The starting design was an 89-residue helical minibinder that rested its fourth helix, and the loop leading into it, against a ParE-like toxin domain-containing protein from a Dehalococcoidia bacterium. All structures and outcomes here were computed rather than measured, and real binding may differ.

Target sequence: MKSRTEARFWRAVDRLTPEVRRRAGIAFRQFSEDPSTRSLEFKKVGEPSLCSVRVTDAVRALGYLEGDTITWFWIGLHDEYIRRIRTS

Starting binder sequence: LKVTKGERREYRAIAAELTKVYYSLARKKGAKKAMKYIIDLFKREVKLEPKMIVILRQHISILGGSEIDEDTAILIWDLYEVLDKAEAQ

Predicted starting complex, target first:
Amino acid sequence: MKSRTEARFWRAVDRLTPEVRRRAGIAFRQFSEDPSTRSLEFKKVGEPSLCSVRVTDAVRALGYLEGDTITWFWIGLHDEYIRRIRTS
Amino acid sequence: LKVTKGERREYRAIAAELTKVYYSLARKKGAKKAMKYIIDLFKREVKLEPKMIVILRQHISILGGSEIDEDTAILIWDLYEVLDKAEAQ
Repeated sequence: MKSRTEARFWRAVDRLTPEVRRRAGIAFRQFSEDPSTRSLEFKKVGEPSLCSVRVTDAVRALGYLEGDTITWFWIGLHDEYIRRIRTS
Repeated sequence: LKVTKGERREYRAIAAELTKVYYSLARKKGAKKAMKYIIDLFKREVKLEPKMIVILRQHISILGGSEIDEDTAILIWDLYEVLDKAEAQ
């Protein structure tokens, strides 16, 4: 499985604190090595192929999976994540 | 914002120059090599002022472009780490 990122993902990364950003980088590398890494909690959360990973207890990232490629478009706080996965 | 008019002008000029270098290298040699050059440049700097780091970090999000492949994204994470460490000192 391969990762790609969109510009809006990086704009969201820029708004994170340095500590959360460090954790996000670790999570990204863990996903690149093994998407089934337990701490990532990688799963489908919406249609048609909206997927999520856990960065911290409070922070999630969202991407769309197409074929063997996931394109990350958002990262942020759990409350906003809940709203995003409910609206489709 | 605690950036004076003179400091903002200076830091914007530096950021603009770095952006030109990045896009020129990215066009010629690809985003991965361009990003590595920027990272190596920042690793050699003895000190970056905190206000300049704030402006440069904003430009990193622009350099991410549309869709960035995995290898280039890892380098962008490396660049954020370098800048975050410099800001913390």

Binder I68 and E70 made backbone hydrogen bonds to a target strand at T5 and S3. Along the helix, binder A73, I74 and I76 covered target W10 and F28, while binder W77 lay among target F9, W10, V13, R21, A24, G25 and F28. Binder Y80 packed alongside, and binder D78 and D84 formed salt bridges with target R29 and R21. Every replacement below was in the binder and was made on the working design, the best one up to that point.

The first mutant, E67->R, reversed a loop charge that paired with target R4 and lay near target E6. Predicted binding was about the same. The arginine lost the salt bridge and faced a like charge in target R4, a cost perhaps offset by ending the repulsion from target E6.

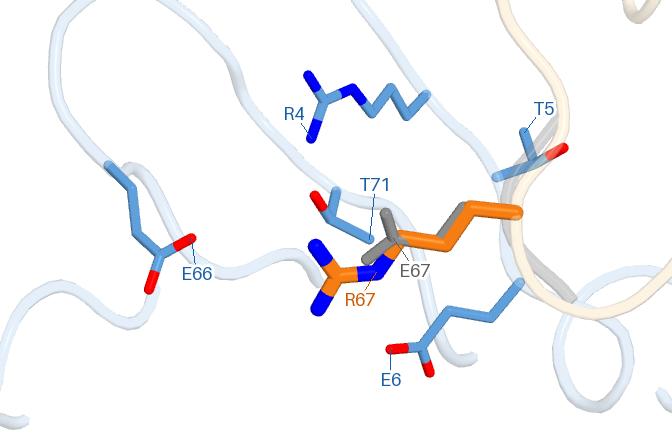
E67->R near target R4, T5 and E6, with the old side chain gray, the new one orange and target residues blue. Dashes in these pictures mark polar contacts in a single prediction; a bond that most other predictions lack is treated as absent in the text.

G65->M/E67->D shortened the same acid and replaced a loop glycine whose backbone bonded to target A7. Again, predicted binding hardly moved. The aspartate kept the bridge to target R4, while the methionine only grazed target A7, suggesting that the lost backbone bond was dispensable.

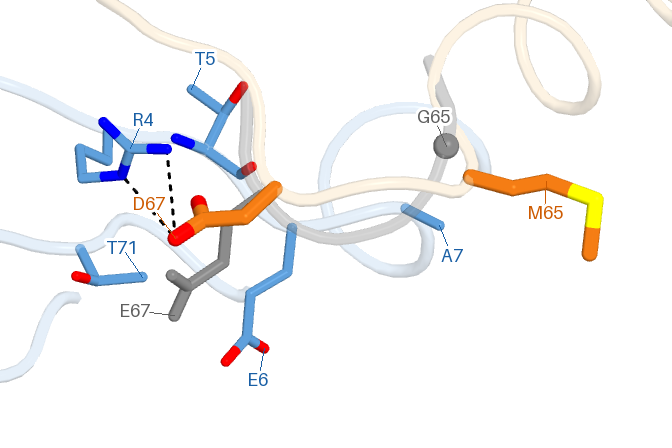
G65->M/E67->D beside target R4, T5, E6 and A7.

G64->M/G65->I replaced that glycine and its neighbor at the end of helix 3, which brushed target W10. This left predicted binding essentially unchanged. The methionine settled against target W10 and the bond to target A7 disappeared, possibly an even trade.

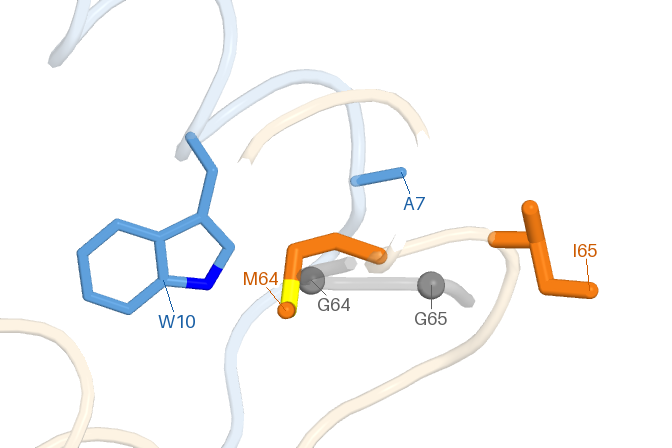
G64->M/G65->I with target A7 and W10.

E7->Q/A13->K altered two helix 1 residues that had no lasting contact with the target. Predicted binding was stronger, and this became the working design. Neither new residue engaged the target, but binder E67 now packed against target R4 and binder I68 against target W10, and binder R57 no longer sat near the like charge of target R21. The effect was presumably indirect and could not be assigned to either replacement.

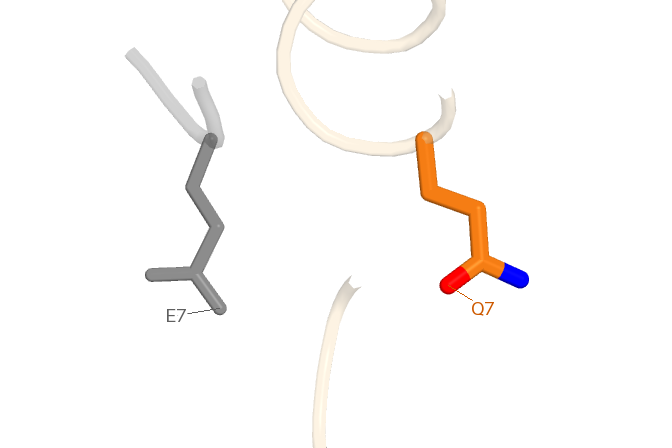
E7->Q, with the old binder laid onto the new pose and no target residue near enough to draw.

I76->A/D78->N trimmed a side chain lying on target W10 and neutralized the partner of target R29. Predicted binding was much weaker. The alanine still reached target W10, the asparagine hydrogen-bonded to target R29, and binder S61 met target W10 and R11. These contacts probably could not make up for less hydrophobic surface and a missing salt bridge.

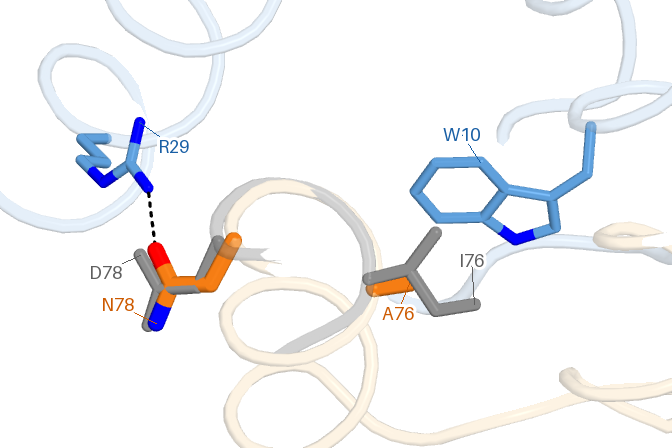
I76->A/D78->N with target W10 and R29.

A73->V/E81->K enlarged the alanine set against target W10 and F28 and reversed a helix 4 charge that had no regular partner. The result was much weaker predicted binding. The valine touched target T5 and W10 but not F28, as though a branched side chain did not fit. The lysine may also have been unwelcome near the target's arginines.

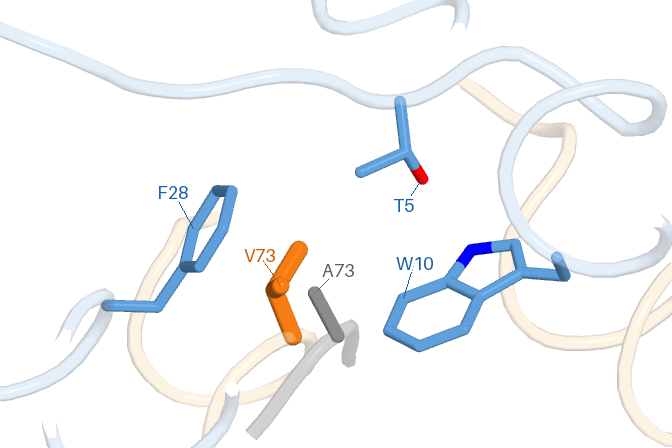
A73->V among target T5, W10 and F28.

H59->Y changed a helix 3 residue that made no sustained contact with the target. Predicted binding became much stronger, and the replacement was carried forward. The tyrosine also stayed out of the interface, but binder E81 gained a salt bridge with target R29. Better packing within the binder is a possible cause, though the contacts alone do not explain so large a gain.

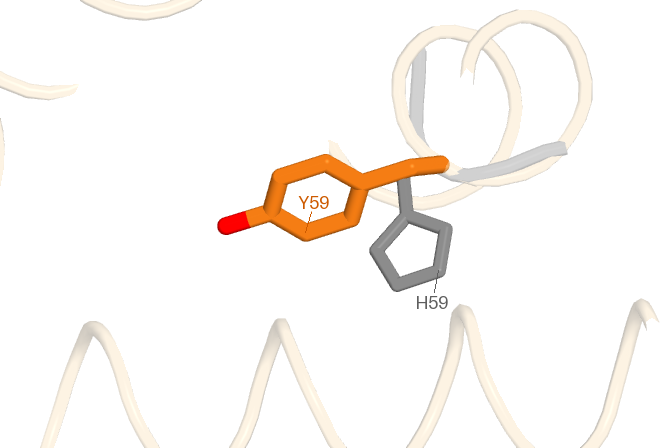
H59->Y, with no target residue close enough to show.

I76->L/W77->Y exchanged the isoleucine on target W10 and the tryptophan that touched seven target residues. This mutant had weaker predicted binding. The leucine stayed on target W10, but the tyrosine lost target F9, V13 and R21. A single ring likely filled the site less completely than the indole had.

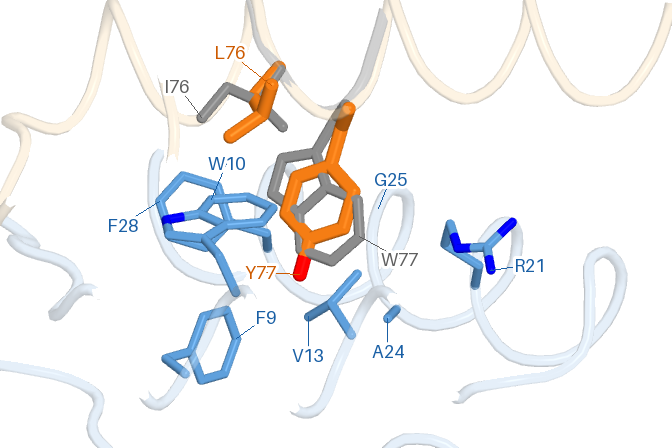
I76->L/W77->Y with target F9, W10, V13, R21, A24, G25 and F28.

A73->L/D84->I replaced the alanine on target W10 and F28, along with the aspartate that lay on target P18 and paired with target R21. Predicted binding came out far weaker. The leucine met target S3 instead of the aromatic pair, the isoleucine scarcely reached target R21, and binder E67 lost its bridge to target R4. Crowding and lost charge pairs could both have contributed.

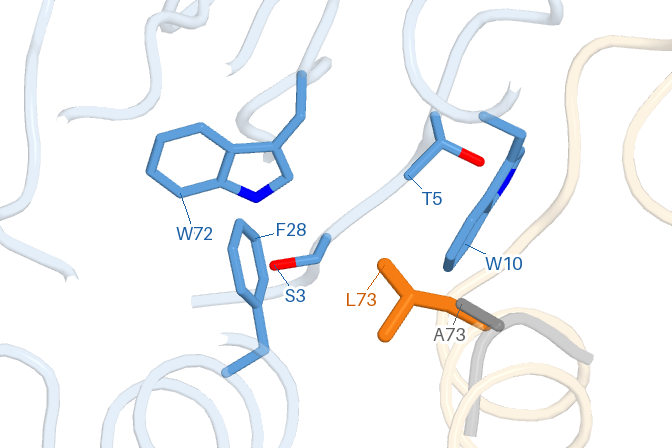
A73->L with target S3, T5, W10 and F28.

I39->V/L48->K changed two hydrophobic residues in helix 2, neither in steady contact with the target. Stronger predicted binding made this the working design. No interface contact changed, so the contacts offer no explanation.

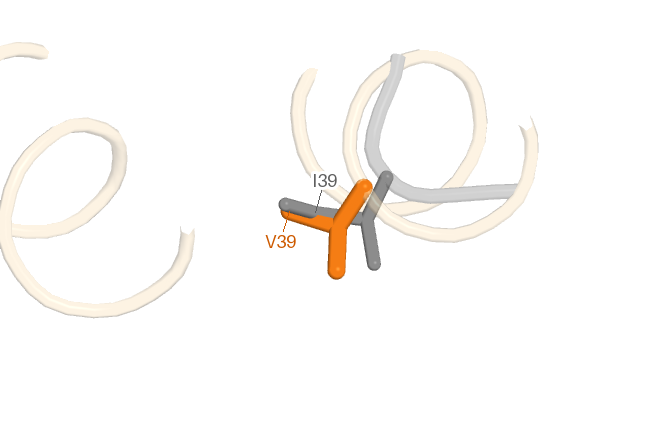
I39->V, with no target residue within drawing range.

E70->R/A73->V combined valine at the alanine facing target W10 and F28 with reversal of a glutamate that touched target S3, F28 and S32. Predicted binding was far weaker. The arginine kept the backbone pairing with target S3 and a hydrogen bond to target S32, but neither new side chain rested on target F28. Uncovering that ring was a plausible cause, and binder W77 also lost contact with target R21.

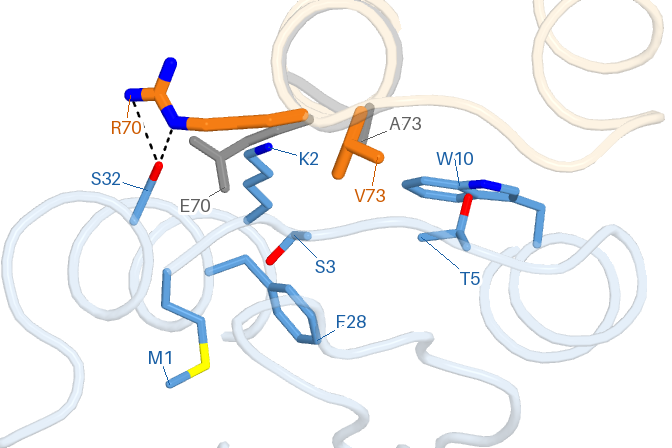
E70->R/A73->V with target S3, T5, W10, F28 and S32.

A73->R/Y80->P replaced the same alanine and a tyrosine that by now lay on target V13 and R21 and hydrogen-bonded to target D14. Predicted binding weakened. The pose shifted, with the arginine bonding to the backbone of target S3, the proline retaining only target R21, and binder I68 losing its backbone bond to target T5. The arginine was probably too long for the alanine's site, and proline tends to disrupt a helix.

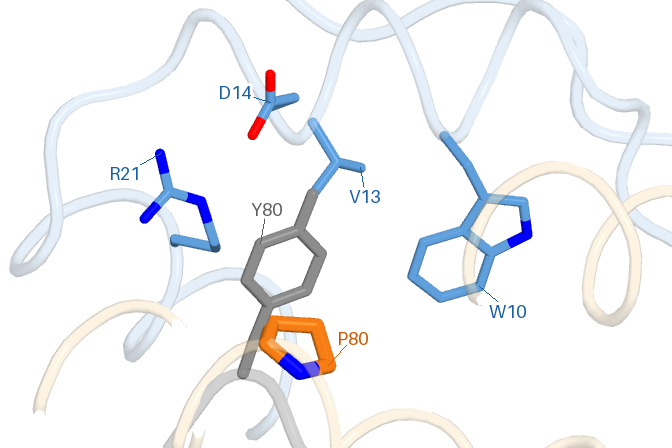
Y80->P with target W10, V13, D14 and R21.

I76->W/Y80->H put a bulkier residue at the isoleucine on target W10 and a smaller ring at the tyrosine on target V13, D14 and R21. Much weaker predicted binding followed. The tryptophan spread over target W10, V13 and R21, and the histidine hydrogen-bonded to target D14 and R21 while giving up V13. These plentiful contacts do not readily explain the loss, though the new rings may have fitted together poorly.

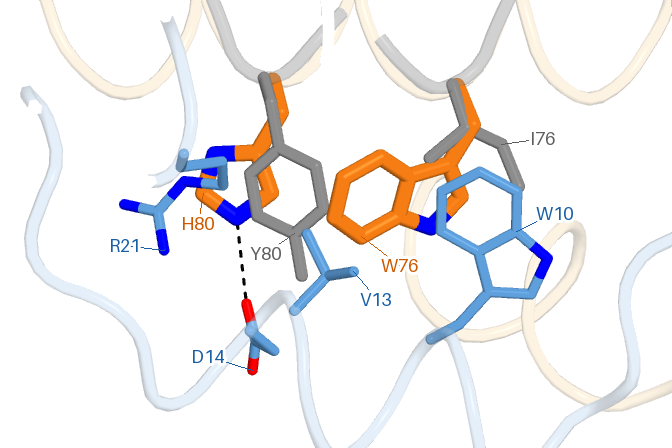
I76->W/Y80->H beside target W10, V13, D14 and R21.

G64->D/D69->E changed the glycine that skimmed target A7 and W10 and a loop aspartate in slight contact with target S3 and R4. Predicted binding was weaker. The glutamate remained peripheral, while the new aspartate pressed on target W10. Since methionine had been tolerated there, placing a charge against the ring was a likelier problem than losing glycine.

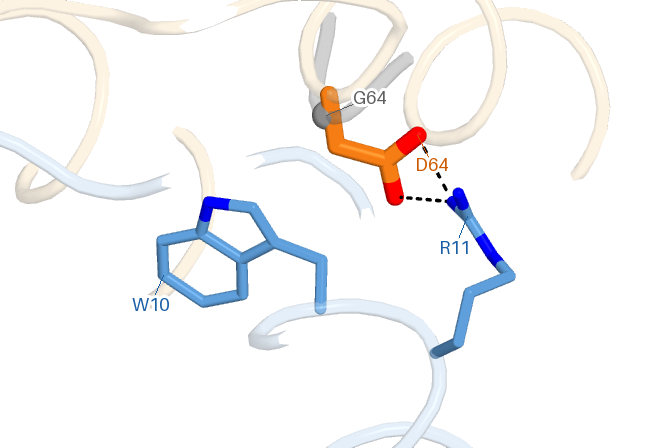
G64->D with target W10 and R11.

I76->L, this time alone, reshaped the side chain lying on target W10. Predicted binding stayed about level, and the working design kept its isoleucine. Leucine made the same contact, which pointed to W77->Y as the probable cause of the earlier loss when the two were combined.

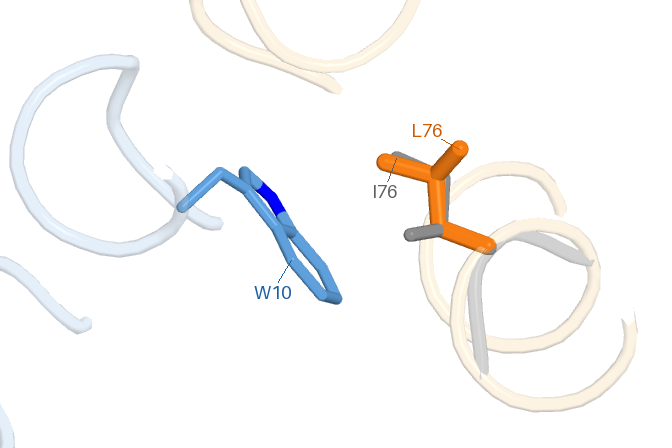
I76->L against target W10.

Y80->E/E81->P replaced the tyrosine on target V13, D14 and R21 and a glutamate that now only brushed target R22 and R29. For this pair, predicted binding was much weaker. The new glutamate formed a salt bridge with target R21 but lacked the contacts to target V13 and D14, and binder W77 no longer lay against target R21. Losing the ring, straining helix 4 with proline, or both probably outweighed the new bridge.

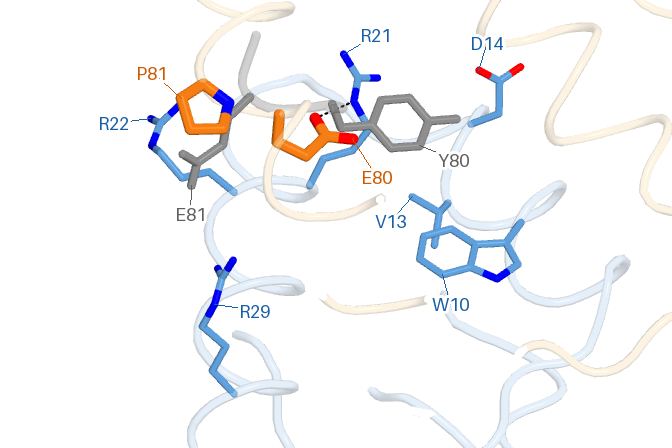
Y80->E/E81->P with target V13, D14, R21, R22 and R29.

R9->K/I53->R altered residues in helices 1 and 3 that had no persistent target contact. There was no appreciable change in predicted binding, and the mutant was not kept. Both new residues stayed off the interface. Binder R57 gained a salt bridge with target D14, which apparently added little.

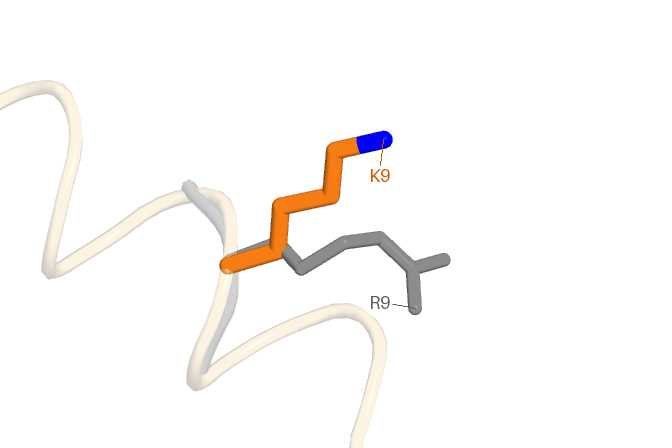
R9->K, with no target residue near enough to appear.

The best design overall carried E7->Q/A13->K/I39->V/L48->K/H59->Y. Its predicted binding was much stronger than that of the starting design, and its interface was modelled with confidence.

Final binder sequence: LKVTKGQRREYRKIAAELTKVYYSLARKKGAKKAMKYIVDLFKREVKKEPKMIVILRQYISILGGSEIDEDTAILIWDLYEVLDKAEAQ

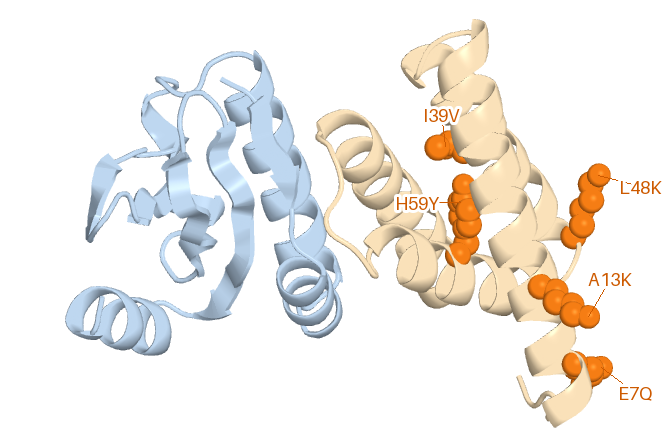
The final complex, with the target pale blue, the binder pale orange and side chains that differ from the start as orange spheres.

The predictions favored a binder that paired its backbone with target S3 and T5 through E70 and I68, then covered target W10 and F28 with an unbroken helix. On that helix they favored a small alanine at 73, medium aliphatic side chains at 74 and 76 (isoleucine or leucine at the latter), tryptophan at 77 and tyrosine at 80. Acidic residues suited the rim, with binder E70 at target S3, F28 and S32, and binder D78 and D84 opposite target R29 and R21. Binder loop positions 65 and 67 were permissive.

Predicted binding was weaker in mutants with a larger residue at binder position 73, alanine or tryptophan at 76, smaller rings at 77 or 80, proline in helix 4, aspartate at 64, or loss of the acids at 70, 78 or 84. Each of these came with a second replacement, so the individual costs remain inferences. All the predicted gains came from keeping the contact residues and changing helices 1 to 3 away from the interface.